A nanobody against a SEC-C domain-containing protein

The starting design is a 123-residue nanobody that lies against a largely helical surface of a SEC-C domain-containing protein from Pseudomonadota, using its framework as well as its loops. All structures and binding effects here are predictions, and none is an experimental finding.

Target sequence: MLSLDAVKAAIAFDQPKLSARLDGANILIEGSYLVVEGAPAAASGPITEFAIRMEVNPRYPHLEPKVFEVESRIPRNPDRHINGDGDCCVTVWEHWLATSADHSIASFLNGPLNEYFLGQFWFEKTGKWPFGERPHGAPGMEEAYADALGIANRRDVLIYHLRLLSQAWPKGHWACPCGSGKIIRHCHRKDLMGLHSRIPPHIAKKMLRRLMAN

Starting nanobody: EVQLVESGGRLVRTGGSLRLSCAASGFSVSTALNGWFRQAPGKEREVVAAIYKNDDDTWHADFVKGRFTISRDNAKNTVYLQMNSLKPEDTAVYYCAASRFSSKPNSRVKQYWGQGTQVTVSS

This is the structural model for those sequences.
Amino acid sequence: MLSLDAVKAAIAFDQPKLSARLDGANILIEGSYLVVEGAPAAASGPITEFAIRMEVNPRYPHLEPKVFEVESRIPRNPDRHINGDGDCCVTVWEHWLATSADHSIASFLNGPLNEYFLGQFWFEKTGKWPFGERPHGAPGMEEAYADALGIANRRDVLIYHLRLLSQAWPKGHWACPCGSGKIIRHCHRKDLMGLHSRIPPHIAKKMLRRLMAN
Amino acid sequence: EVQLVESGGRLVRTGGSLRLSCAASGFSVSTALNGWFRQAPGKEREVVAAIYKNDDDTWHADFVKGRFTISRDNAKNTVYLQMNSLKPEDTAVYYCAASRFSSKPNSRVKQYWGQGTQVTVSS
């Protein structure tokens, strides 16, 4: 369970203009989020700052943080990756959980959140996303899921893999999802065991539910 | 190791021209968003120009439009800024920057910077 002290330690090192406190059941993070870079001697100060409010449930990372940009600097519109409730659409959460080995709040602050606000900076200045045009909605989610699983971006293949990963443990006599016609113990058992350890059944079930709803 | 090295900054007269170069190593410039920033003493750093993955996909700040042109030579792994009709207010340290995506798991977008090159425009 994520503690207030762990959050304070994470922000003290990299984000000195943020502060954290308890707010009911959640940890509330507020202040100026600094968009910085990793180049050693090049930069003086951040590229830019965004005023934010972030609500973190103690069950993090099982529940993703809600992040708000609070000065209306980012227009509230779907093309700017702002959700209907006004929170930032930071990342495909299940993709990050599956593709990152480090899910600490510090890793979130320095990874997905930094990428989100760096993208917003470039869009604000240029009218273009720094990473090109990408599919919105279900096609973009399917690309993210296929990448996380390391498989072809085909809906039937995605569903089959996610159904297997939704079980507590795939049985060796089941058909291998690679399509070879072989059973798992004679085909890709090691690969599936590796995926199963990275994508726990409750995450796989959530991914499957989102995929089936489209 | 990712490195960006700017060169070509020098003293020029008002109305003059100058070409800045940014040589990259440790990645291909064709896979990144590359930009030029500048910072004059006592002022905030500002973006001057950017070039996206497609060489035709460029952007220039209004204060340099028609005067500055960003370009890229993928074979030399180098980004350029051609600066024409220079003004004293263009005096600054110019920084090359790159934003990279990695296709690897656990990847992060980082913005890398060069050390800067001084451009001074005399009246």
């Amino acid at each position: 369970m994520l503690s207030l002290d762990a959050v304070k330690a994470a922000i003290a090192f990299d984000q000195p203009k943020l502060s954290a406190r308890l707010d009911g059941a959640n940890i509330l993070i507020e202040g100026s989020y600094l968009v910085v870079e990793g180049a050693p001697a090049a930069a003086s100060g951040p590229i830019t700052e965004f005023a934010i409010r972030m609500e973190v449930n103690p069950r993090y990372p099982h529940l993703e943080p809600k992040v708000f940009e609070v000065e209306s600097r980012i227009p509230r519109n779907p093309d700017r990756h702002i959700n209907g409730d006004g929170d930032c659409c930071v990342t495909v959460w299940e993709h990050w959980l599956a593709t990152s080995a480090d899910h600490s709040i510090a890793s979130f602050l320095n990874g997905p959140l930094n990428e989100y606000f760096l993208g917003q900076f470039w869009f604000e200045k240029t009218g273009k996303w720094p990473f090109g045009e990408r599919p919105h909605g279900a096609p973009g989610m399917e690309e993210a899921y296929a990448d996380a699983l390391g498989i072809a971006n085909r809906r039937d293949v995605l569903i089959y893999h996610l159904r297997l990963l939704s079980q507590a443990w795939p049985k060796g006599h089941w058909a291998c999802p690679c399509g070879s016609g072989k059973i798992i113990r004679h085909c890709h058992r090691k690969d599936l065991m590796g995926l199963h350890s990275r994508i726990p059944p409750h995450i796989a079930k959530k991914m499957l539910r989102r995929l089936m709803a489209n | 190791e990712v490195q960006l090295v700017e060169s070509g900054g020098r003293l020029v007269r008002t109305g003059g021209s100058l070409r800045l170069s940014c040589a990259a190593s440790g990645f291909s410039v064709s896979t990144a968003l590359n930009g030029w920033f500048r910072q004059a003493p006592g002022k905030e750093r500002e973006v001057v120009a950017a070039i996206y993955k497609n060489d035709d996909d460029t952007w220039h700040a209004d204060f340099v439009k028609g005067r500055f042109t960003i370009s890229r030579d993928n074979a030399k792994n180098t980004v350029y800024l051609q600066m024409n009709s220079l003004k004293p207010e263009d005096t600054a340290v110019y920084y090359c920057a790159a934003s990279r995506f990695s296709s690897k798991p656990n990847s992060r977008v980082k913005q890398y910077w060069g050390q800067g090159t001084q451009v001074t425009v005399s009246s």

Numbering is sequential along each chain, not by an antibody scheme. The binder's Leu33, Phe37, Val47 and Ala50 gather around target Trp122. CDR2 covers the target from Lys125 to Pro130, CDR3 reaches Glu115, Leu118 and Phe131, and the framework meets the target loop around Ser44. Every mutation is in the binder and is made on, and compared with, the best design so far.

Tyrosine in place of Trp59 leaves the nanobody a weaker binder in the prediction. This CDR2 tryptophan rests on target Lys125 and Thr126 and hydrogen-bonds to the Lys125 backbone. The mutant cannot be placed reliably, so we can only infer that the smaller ring fails to do both jobs.

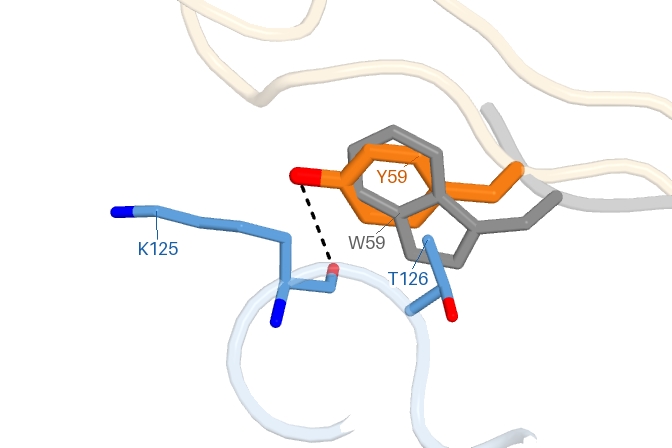
Tyrosine in place of Trp59, with the old side chain gray, the new one orange, and target Lys125 and Thr126 blue. Only one of the repeated predictions is pictured each time, with dashes for its possible hydrogen bonds; some don't hold up in repeat predictions, and the text doesn't count them.

Phenylalanine in place of Tyr52 boosts predicted affinity and is carried forward. The tyrosine hydrogen-bonds to target Thr126 and touches Lys128 and Pro130, whereas phenylalanine lies against Thr126 and Lys128. The carbon portions of those side chains may suit a ring without the hydroxyl.

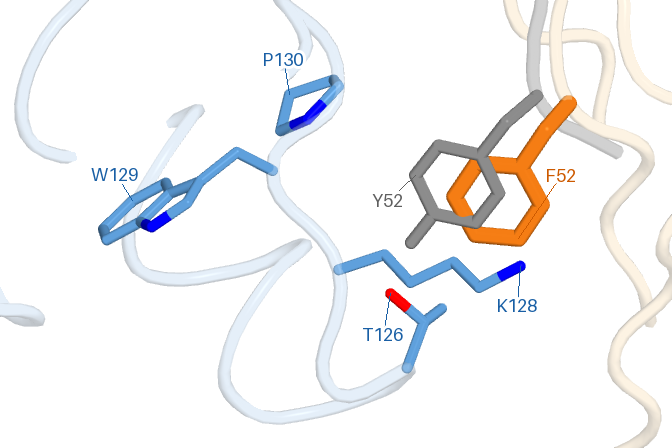
Phenylalanine in place of Tyr52, beside target Thr126, Lys128, Trp129 and Pro130.

For leucine in place of Phe101, the model gives essentially unaltered binding, and phenylalanine stays. Its ring spans target Leu118, Pro130 and Phe131, while leucine reaches only Phe131. Binder Ser99 and Val109 pick up Phe131 too, which may compensate, although other CDR3 contacts are lost.

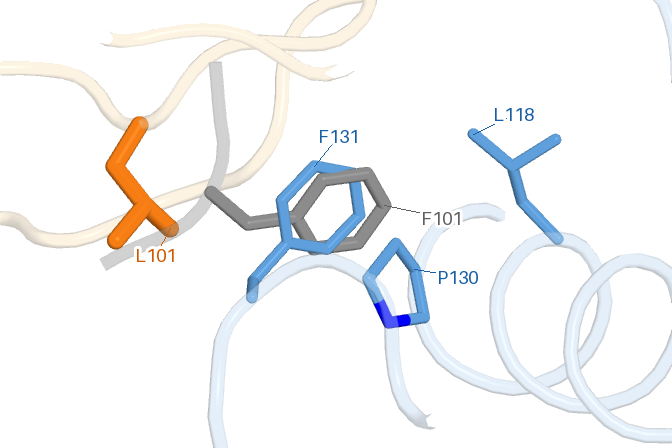
Leucine in place of Phe101, beside target Leu118, Pro130 and Phe131.

Set against the best design so far, phenylalanine in place of Ser99 is superior in predicted binding and is kept. Serine only grazes target Trp122, but the ring meets Ile47, Leu118 and Trp122, and binder Phe101 now reaches Trp122 as well. This CDR3 position seems to face a hydrophobic hollow that serine leaves unfilled.

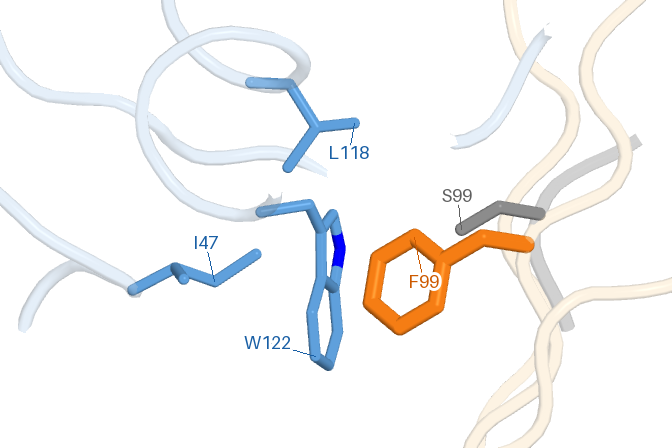
Phenylalanine in place of Ser99, among target Ile47, Leu118 and Trp122.

Proline in place of Ser107 makes a stronger predicted binder and is also kept. Where serine brushes target Glu115, proline sits against Phe131 and Arg134. The framework gains contacts with target Ala42 and Ala43, while binder Phe99 and Phe101 shed some packing, so the benefit is hard to assign to any one contact.

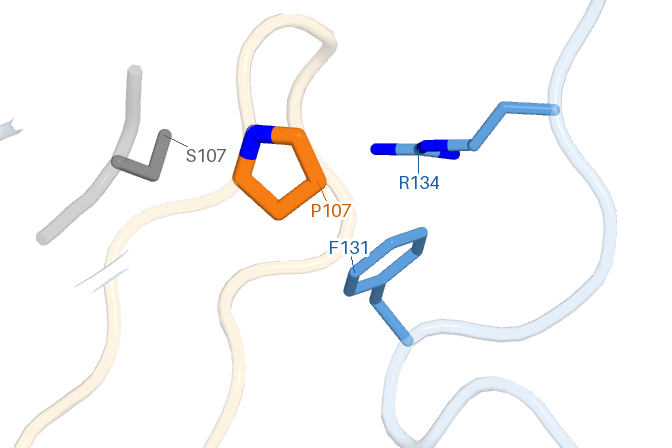
Proline in place of Ser107, near target Phe131 and Arg134, with the old binder superimposed on the new pose.

Glycine in place of Pro107 spares predicted affinity, and proline remains. Glycine gives up target Phe131 and Arg134 and scarcely reaches Glu115, though the backbone of binder Ser102 gains a hydrogen bond to Arg134. Proline's packing thus looks dispensable; perhaps both residues allow a loop shape that serine disfavors.

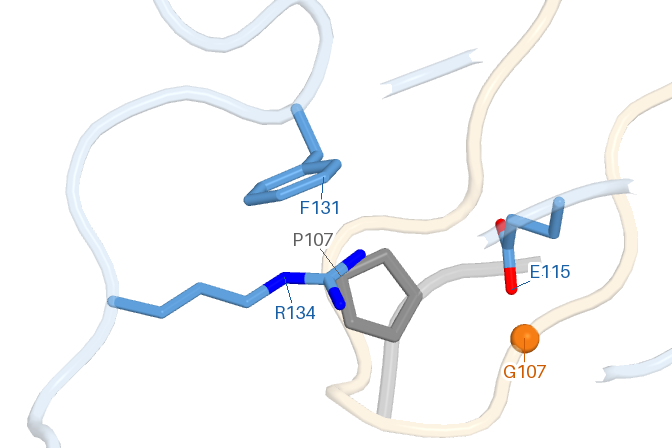
Glycine in place of Pro107, with target Glu115, Phe131 and Arg134.

With tyrosine back in place of Phe52, the model reports impaired binding. The hydrogen bond to target Thr126 returns and Lys128 stays in contact, but packing on Thr126 goes, as do hydrogen bonds elsewhere to target Ala43 and Arg134. A hydroxyl must shed water to bond at an interface, and here it may not repay that cost.

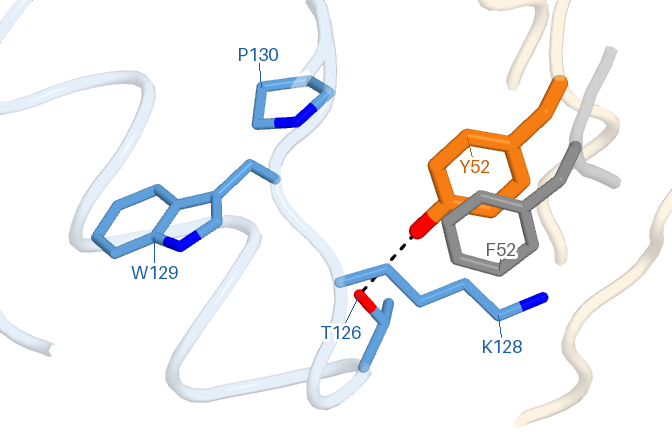
Tyrosine in place of Phe52, beside target Thr126, Lys128, Trp129 and Pro130.

The mutant with aspartate in place of Pro105 is predicted to be inferior to the best design so far. Proline lies on a target helix at Glu143, Ala144 and Asp147. Aspartate finds no lasting partner, the binder shifts, and framework contacts with target Ala42 and Ala43 disappear. Lost packing is a likely cause, perhaps compounded by repulsion from the acidic helix.

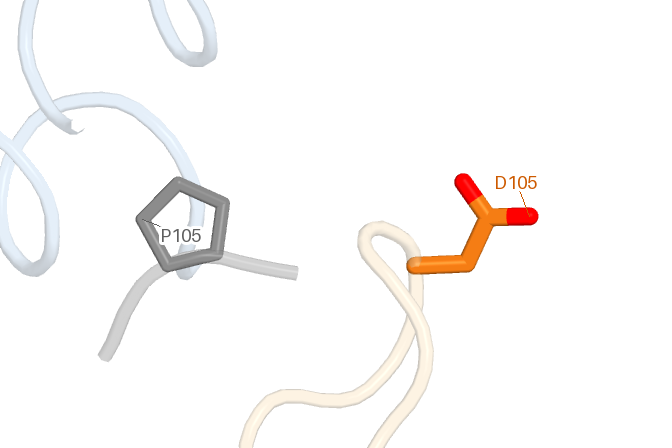
Aspartate in place of Pro105, with the old binder superimposed on the new pose.

Serine back in place of Phe99 leaves a far weaker binder in the model. It hydrogen-bonds to target Trp122, but that appears a poor exchange for a ring packed against Leu118 and Trp122. Binder Arg45 also loses its salt bridge to target Glu37 and its hold on Ala43.

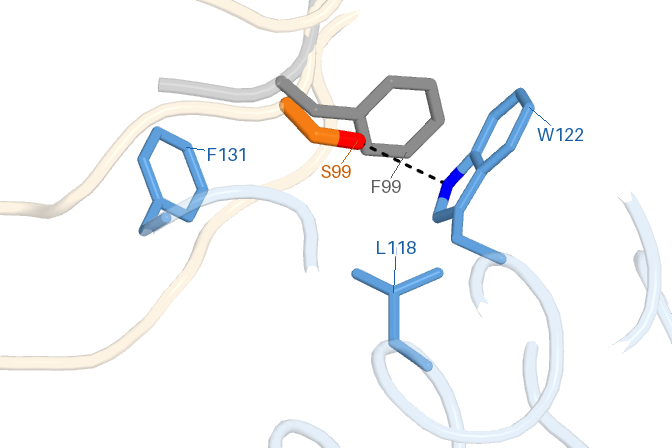
Serine in place of Phe99, with target Leu118, Trp122 and Phe131.

Glycine in place of Pro105 compromises predicted affinity. Its backbone hydrogen-bonds to target Arg134, but the contacts with Glu143, Ala144 and Asp147 vanish. Since no charge is added this time, proline's packing or its rigidity probably matters in itself.

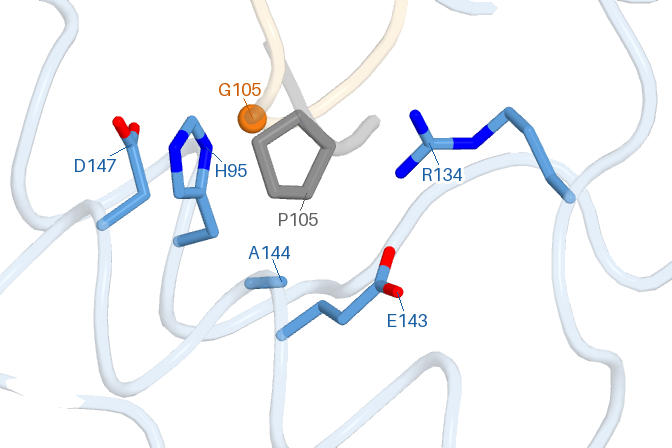
Glycine in place of Pro105, with target Arg134, Glu143, Ala144 and Asp147.

For threonine in place of Val109, the computed result is impaired binding. Valine leans on target Glu115 and Leu118; the similarly shaped threonine keeps Leu118 and hydrogen-bonds to Glu115 through both side chain and backbone. Contacts with target Val36 and Ala43 lapse elsewhere. The edge of this hydrophobic patch seems to prefer a methyl group to a hydroxyl.

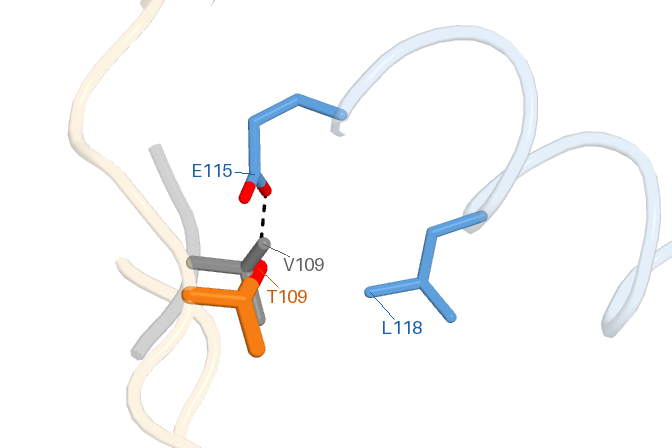
Threonine in place of Val109, beside target Glu115 and Leu118.

Compared with the best design so far, histidine in place of Phe52 is about equal in predicted binding, so phenylalanine stays. Both rings rest on target Thr126 and Lys128, which suggests that a flat face counts here and some polarity is tolerated.

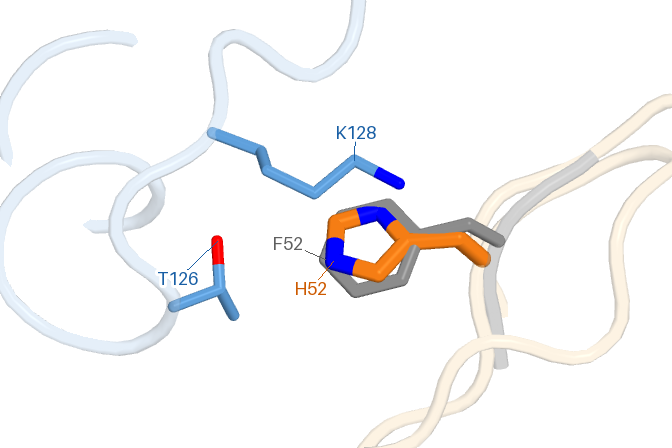
Histidine in place of Phe52, beside target Thr126 and Lys128.

Alanine in place of Phe52 leaves a much weaker predicted binder. Its methyl group cannot maintain contact with target Thr126 or Lys128, and binder Leu33 comes away from target Pro130. The ring may support its neighbors as well as supplying its own packing.

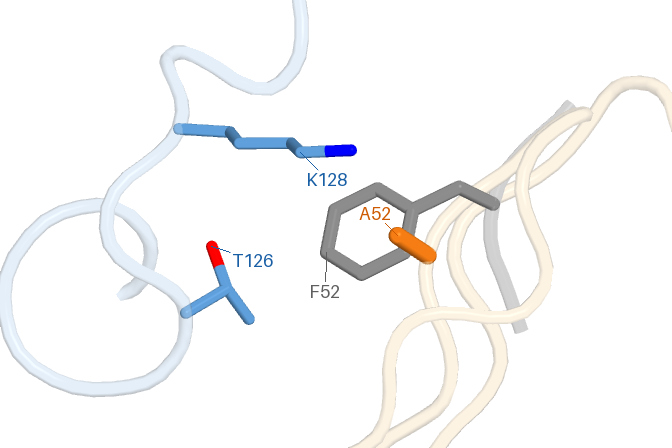
Alanine in place of Phe52, with target Thr126 and Lys128.

Glutamate in place of Lys104 lowers computed affinity. The lysine's backbone hydrogen bond to target Arg134 is lost, and the new carboxylate sits near target Asp147. Repulsion between like charges is a plausible cause, although framework contacts with target Ala42 and Ala43 also go.

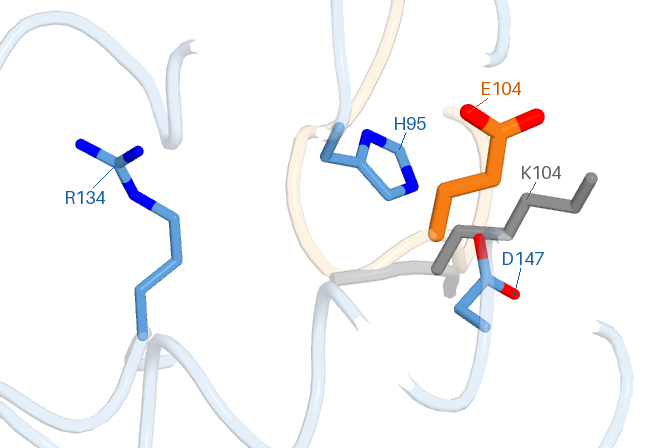
Glutamate in place of Lys104, with target His95, Arg134 and Asp147.

With glutamine in place of Trp59, the model gives severely impaired binding. No trustworthy pose emerges to compare with the tryptophan's hold on target Lys125 and Thr126. Glutamine can donate a hydrogen bond but has no ring, so taken with tyrosine's smaller loss, this points to the broad indole surface.

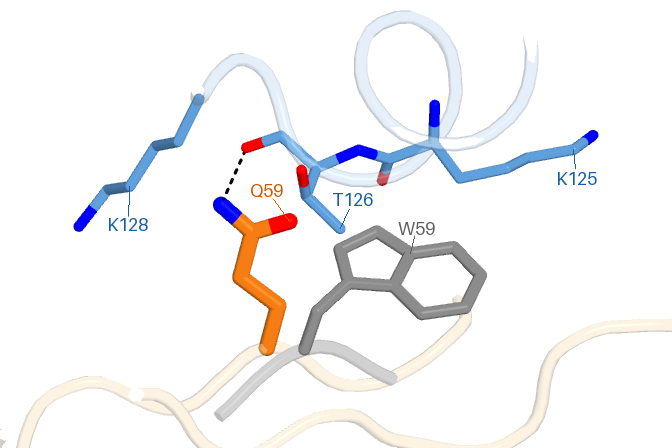
Glutamine in place of Trp59, with target Lys125, Thr126 and Lys128.

Against the best design so far, isoleucine in place of Phe99 is inferior in modelled binding. It keeps target Trp122 but trades Leu118 for Phe131, and the binder moves, losing hydrogen bonds to target Arg134 and from its own Arg45 while forming others. Hydrophobicity alone seems insufficient without the ring's reach and shape.

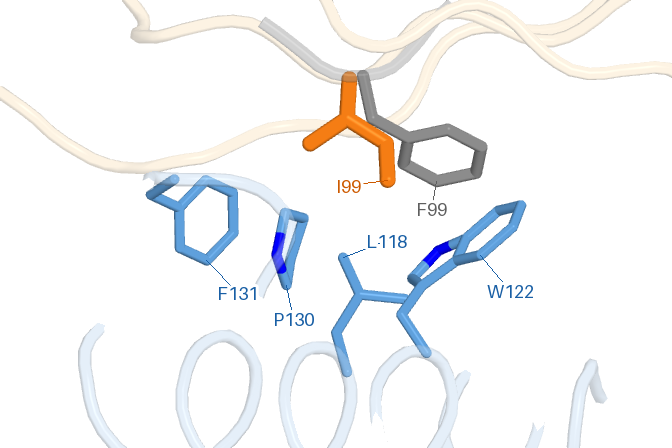
Isoleucine in place of Phe99, with target Leu118, Trp122, Pro130 and Phe131.

Valine in place of Gln111 leaves a roughly equal predicted binder and is not adopted. It retains target Glu37 but loses Leu118 and a hydrogen bond to the Val36 backbone. New contacts elsewhere, including binder Phe99 with target Ile47, may offset the loss.

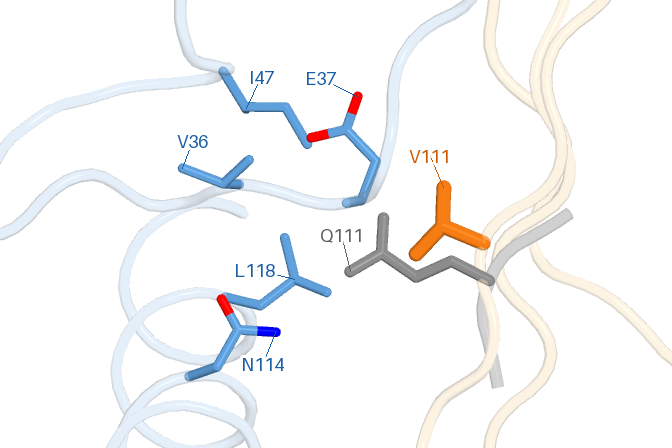
Valine in place of Gln111, with target Val36, Glu37 and Leu118.

The best design overall has phenylalanine in place of Tyr52, phenylalanine in place of Ser99 and proline in place of Ser107. It is predicted to bind far better than the start, with a confidently modelled interface.

Final nanobody: EVQLVESGGRLVRTGGSLRLSCAASGFSVSTALNGWFRQAPGKEREVVAAIFKNDDDTWHADFVKGRFTISRDNAKNTVYLQMNSLKPEDTAVYYCAAFRFSSKPNPRVKQYWGQGTQVTVSS

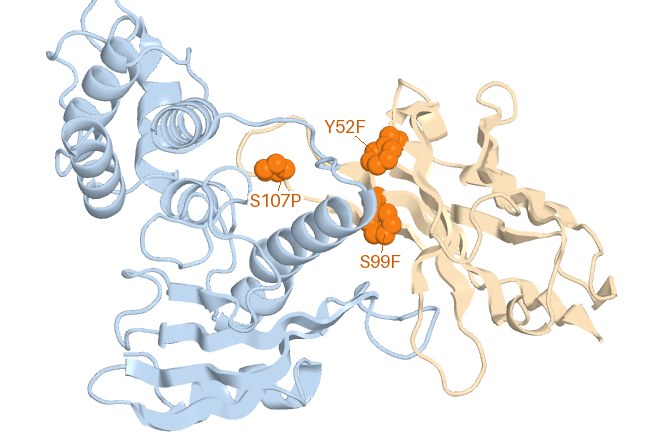
The final complex, with the target pale blue, the binder pale orange, and side chains that differ from the start as orange spheres.

The predictions favor a binder that surrounds target Trp122 with nonpolar side chains and extends that cover to Leu118, with phenylalanine at binder position 99 and valine at 109. Along target Lys125 to Lys128, they favor tryptophan at 59 and phenylalanine or histidine at 52; binder Asp55 and Asp57, which are untested, form salt bridges to Lys128. Near the target's acidic helix, they favor proline at 105 and lysine over glutamate at 104. Position 107 takes proline or glycine, 101 tolerates leucine, and 111 tolerates valine. They argue against removing the rings at 52, 59 or 99, placing acids at 104 or 105, and trading nonpolar packing for a hydroxyl's hydrogen bond at 52, 99 or 109.